Interviewer: The target is a PTS EIIA type-2 domain-containing protein from Gammaproteobacteria: MQQPLDNLLTPERTACQAPGVSKKRLFETIARIISEDQLSLSYDEIFAQFIAREKLGSTGLGAGIAIPHSRIDNCTQPLGTLITLAEPIDYDAPDGRQVDLVFALLVPSEAHQQHLDTLAHIARKFSDAEFCQRLRQAHNTAALYDLATG

The starting design is a 91-residue minibinder: SRIERFKKRLTKVVEKLEDVLKKNPDIEPDYREDAKDKFEFVKVGLEDKNFDDEERYESARGMLKRVVEKLKDFFDDEDYEELFEILDEED

A model of the two together, with the target as the first chain:
Amino acid sequence: MQQPLDNLLTPERTACQAPGVSKKRLFETIARIISEDQLSLSYDEIFAQFIAREKLGSTGLGAGIAIPHSRIDNCTQPLGTLITLAEPIDYDAPDGRQVDLVFALLVPSEAHQQHLDTLAHIARKFSDAEFCQRLRQAHNTAALYDLATG
Amino acid sequence: SRIERFKKRLTKVVEKLEDVLKKNPDIEPDYREDAKDKFEFVKVGLEDKNFDDEERYESARGMLKRVVEKLKDFFDDEDYEELFEILDEED
């Protein structure tokens, strides 16, 4: 049974048409959104963890989609962050395409096996090209959030 | 069919790579985790009834080629060449 993304996402962790500049700037944006929403989590630590994970190998899925993901101490539950980019960015994706649709996942340090199930769920949702196109066409954060969680 | 051949190739490579991970406990934990993430993304793609276009195959193929290259020191030369032949095979 497919679970909706609303277990992972909130309107505060949703950003529509964010500036597309670079992978580094994207991770800065992700860290800012999460740390402003989750006051127990440090901006600097979130940013460092996403950077460290990405260095192991690109988290690009292909077809303009990336699922940056990492672990962090003091996180008590999986946290999703959904971003569409106004301009696509270089992401070293496996199909050579630039990325404009991003779902970041931050999980507790202890959630080894559970994170794979969550990643699979996210990847399954983003394998639907019609779903992704609707997300890319959303004009504001509320619409983007409603489409993602509907 | 062409799609079934693509799926068989990807499945064969994932199974071989999973076996390499199982047989080689010395692989760095972070590299092991990266590989497992990519296997999961590929497996999800194989489940998708819409896995019928070249872009989806190219994304999965690209992910697996990177894993094969990263783990190449844990293959003998014949296994390594076999995996790349499967991944580069034309219809």
């Amino acid at each position: 049974m497919q679970q909706p993304l609303d277990n992972l996402l909130t309107p505060e962790r949703t950003a529509c048409q964010a500036p597309g500049v670079s992978k580094k700037r994207l991770f800065e944006t992700i860290a800012r959104i999460i740390s402003e929403d989750q006051l127990s989590l440090s901006y600097d630590e979130i940013f460092a963890q996403f950077i460290a994970r990405e260095k192991l190998g690109s988290t690009g899925l292909g077809a303009g989609i990336a699922i940056p993901h990492s672990r962090i101490d003091n996180c008590t539950q999986p946290l999703g962050t959904l971003i569409t980019l106004a301009e696509p960015i270089d992401y070293d994706a496996p199909d050579g395409r630039q990325v404009d649709l991003v779902f970041a996942l931050l999980v507790p340090s202890e959630a080894h096996q559970q994170h794979l199930d969550t990643l699979a769920h996210i990847a399954r949702k983003f394998s639907d090209a019609e779903f992704c196109q609707r997300l890319r066409q959303a004009h504001n954060t509320a619409a983007l959030y409603d489409l993602a969680t509907g | 069919s062409r799609i079934e051949r693509f799926k068989k190739r990807l499945t064969k490579v994932v199974e071989k790579l999973e076996d390499v991970l199982k047989k080689n406990p010395d692989i760095e934990p972070d590299y092991r985790e990266d590989a497992k993430d990519k296997f999961e993304f590929v497996k999800v793609g194989l489940e998708d009834k819409n896995f019928d276009d070249e872009e989806r195959y190219e994304s999965a193929r690209g992910m697996l080629k990177r894993v094969v290259e990263k783990l190449k020191d844990f293959f003998d030369d014949e296994d390594y060449e076999e995996l790349f032949e499967i991944l580069d095979e034309e219809d």

Where do they meet?

Designer: Binder helix 2 lies across the target's nonpolar L56, L61, I67, L119 and A123, and also meets its H69 and positively charged R53, R71 and R124. Helix 3 meets the target loop from D92 to R97. Every structure and change in binding here is computed, not measured.

Interviewer: What does D34->M + S59->T do?

Designer: It gives a predicted gain. M34, on helix 2, gives up a salt bridge to target R53 but lies against both R53 and L56. On helix 3, T59 rests against target P94 and D95, which serine only grazed. Added nonpolar contact may help at either site. Both replacements carry forward.

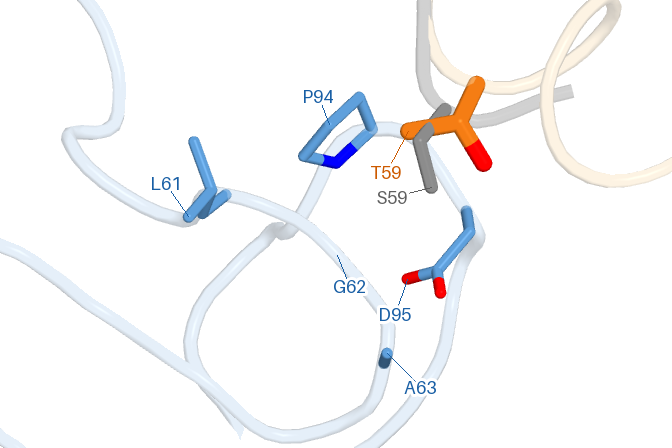
S59->T beside target P94 and D95, with the old side chain gray, the new one orange and target residues blue. The close-ups each come from a single predicted structure, whose polar contacts are dashed; the text counts only contacts that most of the models share.

Interviewer: And adding K38->Q + G62->N + V68->A?

Designer: Predicted affinity increases, making this the best design so far. Q38 loses a hydrogen bond to the backbone of target S58 but removes a positive charge near target R53. N62 meets target P94 and hydrogen-bonds to its backbone, where glycine hardly reached. Binder position 68 has no lasting target contact. Less repulsion, better loop contact or both could be responsible.

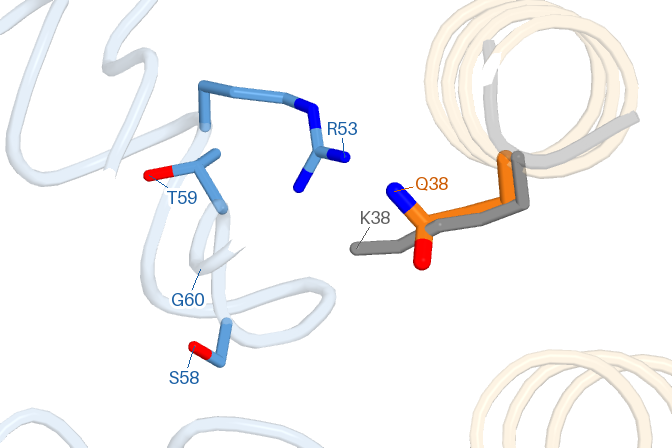
K38->Q near target R53 and S58.

Interviewer: From there, how does M34->K + D37->N + D48->E fare?

Designer: It underperforms badly in silico. N37, on helix 2, keeps the hydrogen bond to target H69 but loses the salt bridge to target R53, while K34 puts a positive charge beside that arginine. Loop residue E48 gains contact with target S127. Poorer charge matching is a likely cause, and the variant is dropped.

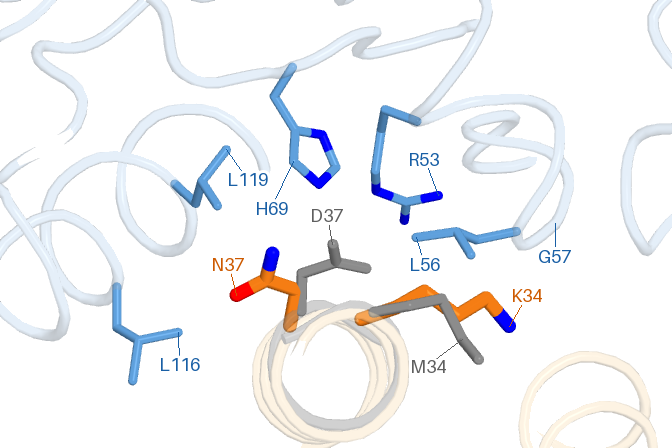
D37->N + M34->K near target R53, L56 and H69.

Interviewer: What about R2->L + D37->E + E40->T?

Designer: The prediction is level with the best design so far, so nothing is kept. E37 preserves the links to target R53 and H69 and also reaches H115, L116 and L119. Binder position 40 exchanges target L116 for A120, and position 2 stays off the interface. Extra contacts need not bring a gain.

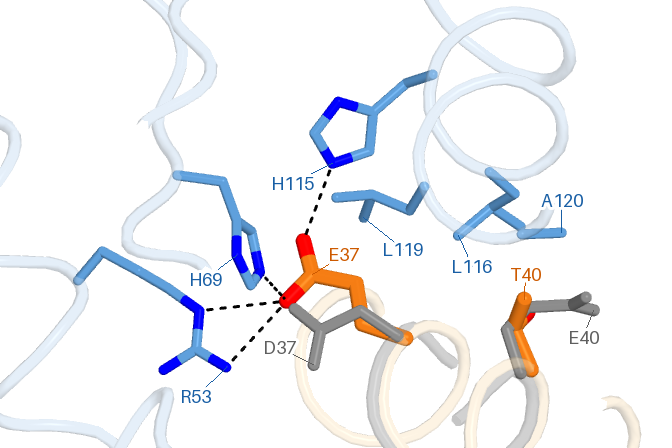
D37->E + E40->T with target R53, H69, L116 and A120.

Interviewer: And D37->E + N50->R?

Designer: Predicted affinity is essentially unchanged. E37 again holds the salt bridge to target R53. Loop residue R50 forms another with target D128, where asparagine had no stable partner. The contacts don't explain why this adds nothing, and neither replacement stays.

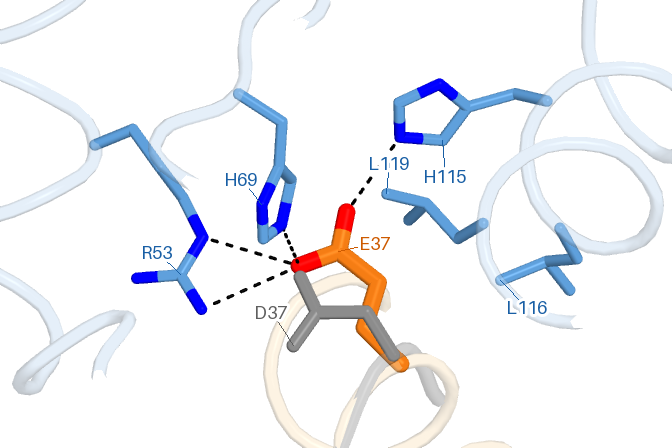
D37->E among target R53, H69 and H115.

Interviewer: What happens with D37->E + F41->V?

Designer: It ties in silico and is set aside. The binder's F41 ring spans target L61, I67, H69, L119 and A123, whereas valine reaches only L61. The wider reach of E37, or a new hydrogen bond from binder D48 to target S127, may compensate, so the ring is not necessarily dispensable.

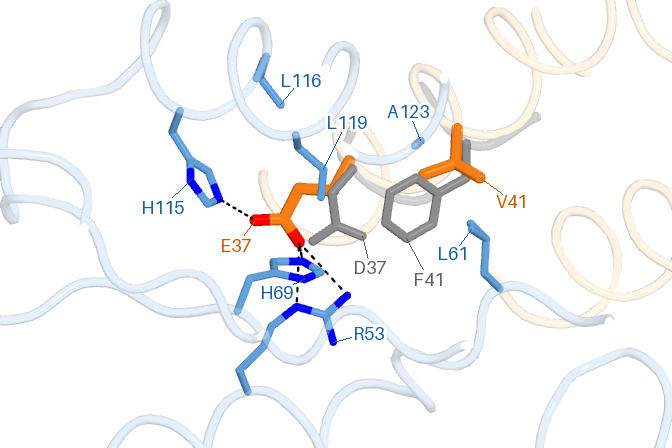
D37->E + F41->V facing target R53, L61, H69 and L119.

Interviewer: How about D37->K + R66->E?

Designer: That is a large predicted loss, and it is discarded. The variant cannot be placed reliably on the target, so its contacts are unknown. Previously, D37 paired with target R53, and R66, on helix 3, with target D92. Reversing both charges plausibly turns attraction into repulsion, though their effects cannot be separated.

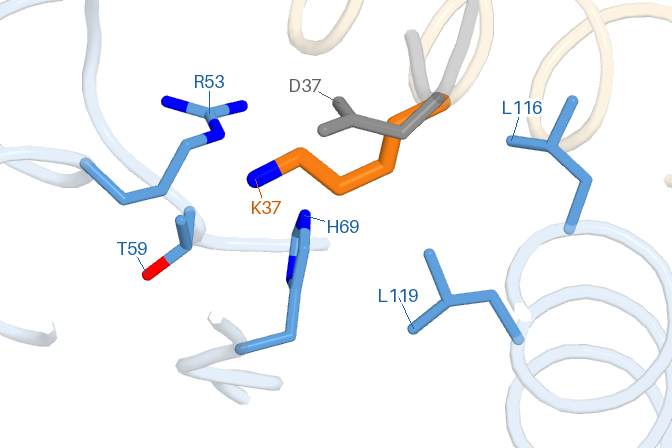
D37->K near target R53 and H69, with the variant laid onto the earlier design's pose.

Interviewer: And V14->I + D37->E + L46->I?

Designer: It comes out about even in the prediction and is not retained. Binder positions 14 and 46 make no persistent target contact before or after. E37 keeps aspartate's partners, target R53 and H69, which suggests that either acid serves here.

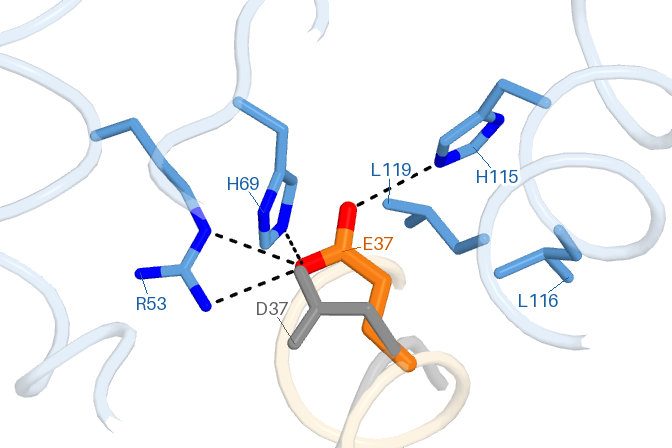
D37->E beside target R53, H69, L116 and L119.

Interviewer: What comes of D37->N + E40->Y + V44->N?

Designer: It scores below the best design so far in silico and is dropped. N37 forfeits the salt bridge to target R53. Polar N44 hydrogen-bonds to target R124 but loses valine's contact with A123. Y40 adds a hydrogen bond to target D117, and others form at target S127, apparently without making up for the losses.

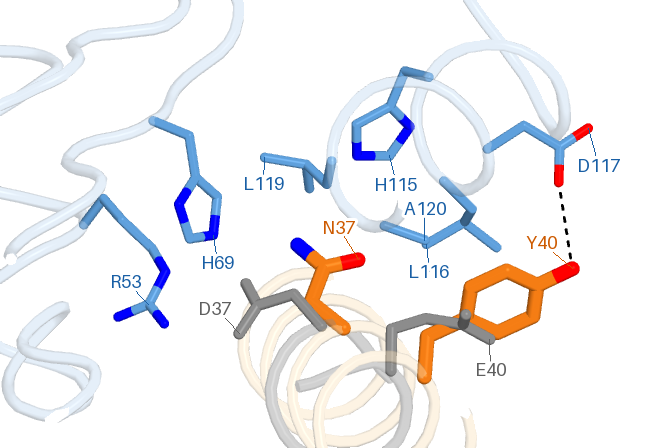
D37->N + E40->Y near target R53, H69, D117 and A120.

Interviewer: Does E33->D + T59->I change anything?

Designer: Predicted binding holds about steady, and neither is adopted. The shorter D33 keeps the salt bridge to target R71 but loses the hydrogen bond to H115. I59 covers target P94 and D95 as threonine does, suggesting that the hydroxyl is not essential.

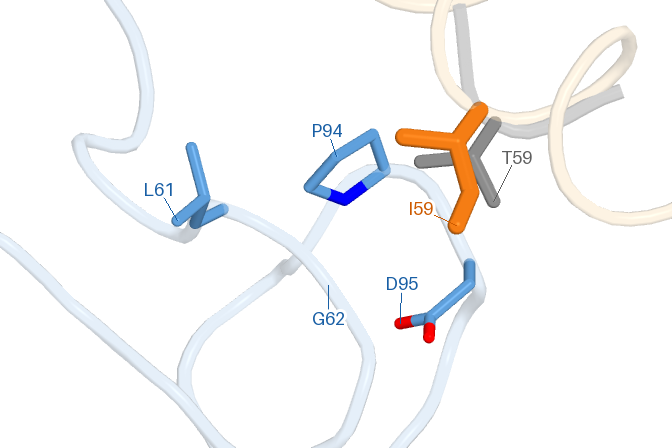
T59->I beside target P94 and D95.

Interviewer: What of D37->E + D48->S?

Designer: There is no clear predicted gain or loss, so the best design so far stands. E37 maintains the charge pairing with target R53. Binder position 48 only brushes target S127 with either side chain, and a new hydrogen bond from binder N50 to that serine's backbone brings no evident benefit.

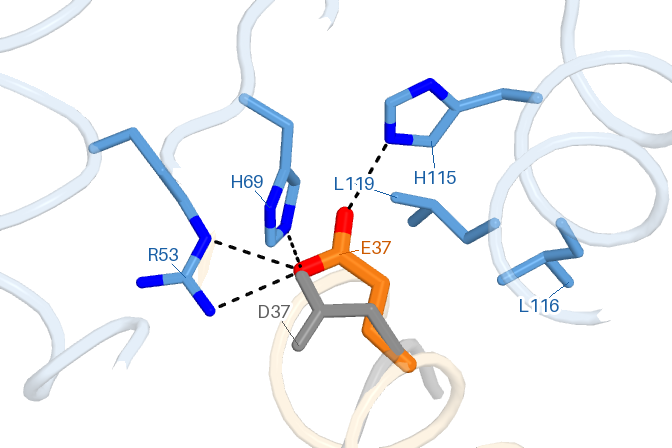
D37->E with target R53, H69 and H115.

Interviewer: And Y31->M + D37->V + K70->I?

Designer: It comes out far behind in the prediction and is rejected. M31, like tyrosine, touches target L56, as I70 now does. V37 meets target L61 and L119 but cannot make aspartate's polar links to R53 and H69. The binder shifts, and its F41 loses target I67 and H69. The acid may help hold helix 2 in position.

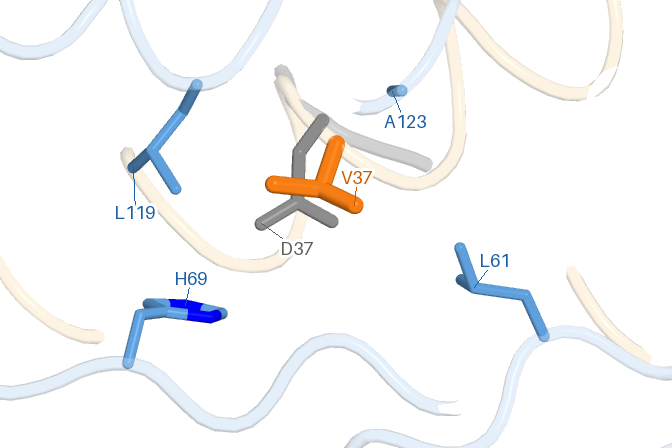
D37->V near target L61, H69 and L119, with the old binder laid onto the new pose.

Interviewer: How does M34->F + N62->I compare?

Designer: It performs about equally in silico and is not kept. F34 retains methionine's contacts with target R53 and L56 and adds G57. I62 stays against target P94 without the backbone hydrogen bond. Both may be tolerated, or their effects may cancel.

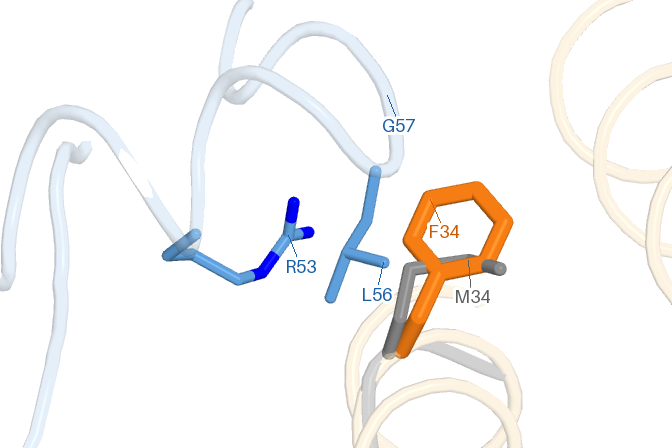
M34->F against target R53, L56 and G57.

Interviewer: What about M34->E + D37->F + R66->H?

Designer: Predicted affinity decreases sharply, so none carries forward. E34 loses target L56, F37 trades the salt bridge to target R53 for contact with L61 and L119, and H66 gives up the bridge to target D92. Binder F41 again loses target I67 and H69. Added nonpolar bulk seems a poor substitute for these charge pairs.

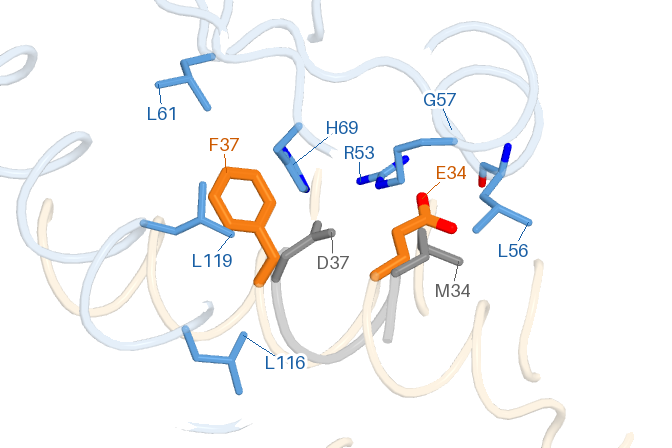
D37->F + M34->E among target R53, L56, L61 and H69.

Interviewer: And Y31->H + K36->N?

Designer: The prediction hardly moves, and the design stays as it is. H31 only skims target L56, which tyrosine lay against, while N36 keeps lysine's contact with target L116. Binder K70 now reaches L56, possibly offsetting the smaller ring.

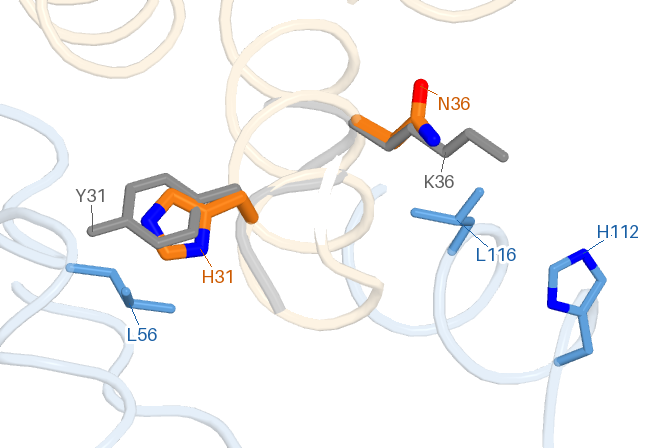
K36->N + Y31->H near target L56, H112 and L116.

Interviewer: What does V44->I + N62->W give?

Designer: It underperforms in silico and is dropped. I44 touches the same target residues as valine: A120, A123 and R124. W62 loses the backbone hydrogen bond to target P94 and most contact with it. Since the I62 variant lost that bond without falling behind, excess bulk at 62 or 44 is a likelier explanation.

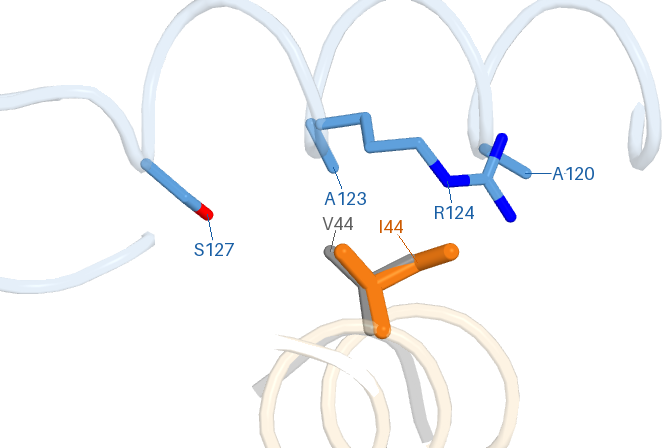
V44->I facing target A120, A123 and R124.

Interviewer: How about E40->S + E47->M?

Designer: Predicted affinity stays about the same, and neither is taken up. S40 largely withdraws from target L116, and M47 loses the salt bridge to target R124. These helix 2 contacts appear to contribute little, so salt bridges are probably not equally valuable.

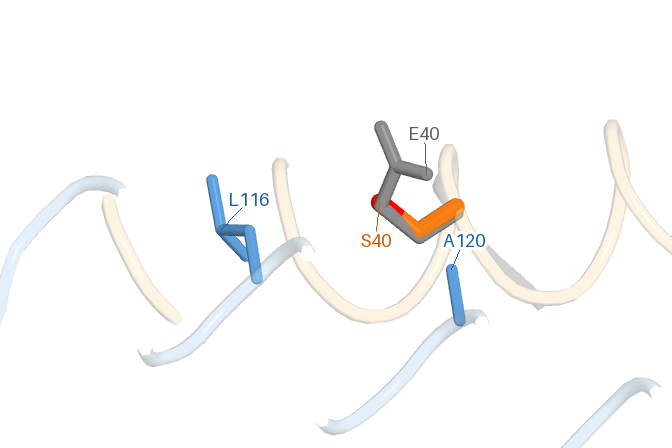
E40->S near target L116 and A120.

Interviewer: And V14->I + D37->E + F41->I?

Designer: It roughly matches the best design so far in the prediction, without replacing it. I41 keeps target L61 and L119 but loses I67, H69 and A123. E37 retains its salt bridge and extends to target H115, L116 and L119, perhaps compensating. Binder position 14 remains off the interface.

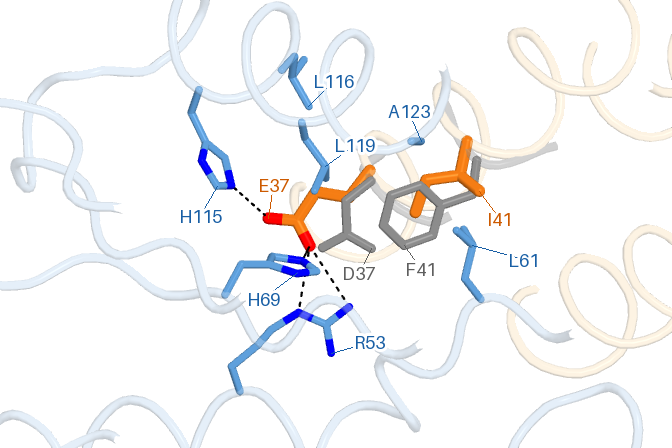
D37->E + F41->I with target R53, L61, H69 and L119.

Interviewer: Which design is best overall?

Designer: In the predictions, it is the one carrying D34->M + K38->Q + S59->T + G62->N + V68->A: SRIERFKKRLTKVVEKLEDVLKKNPDIEPDYREMAKDQFEFVKVGLEDKNFDDEERYETARNMLKRVAEKLKDFFDDEDYEELFEILDEED

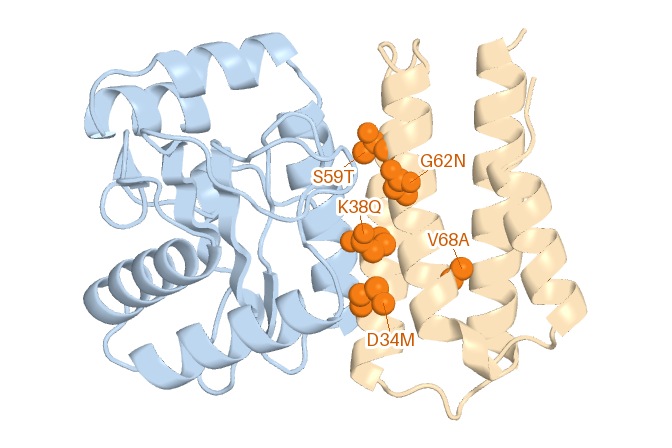
The final complex, with the target pale blue, the binder pale orange and side chains that differ from the start as orange spheres.

Interviewer: What does this target want from a binder?

Designer: The predictions most consistently favor an acid at binder position 37, facing target R53 and H69. Aspartate and glutamate both serve, while every variant with neither falls behind, though always alongside other replacements. Nearby, they favor a nonpolar residue at 34 and a neutral one at 38. Binder F41 and V44 cover the nonpolar patch, with smaller nonpolar residues at 41 tolerated alongside E37.

On helix 3, they favor modest side chains at 59 and 62 against target P94, and keeping R66 opposite target D92, although these inferences also rest on combined replacements. Binder positions 40, 47 and 48 look permissive. The predictions argue against positive charge near target R53, enlarging 44 and 62 together, and trading the acid at 37 for nonpolar contact.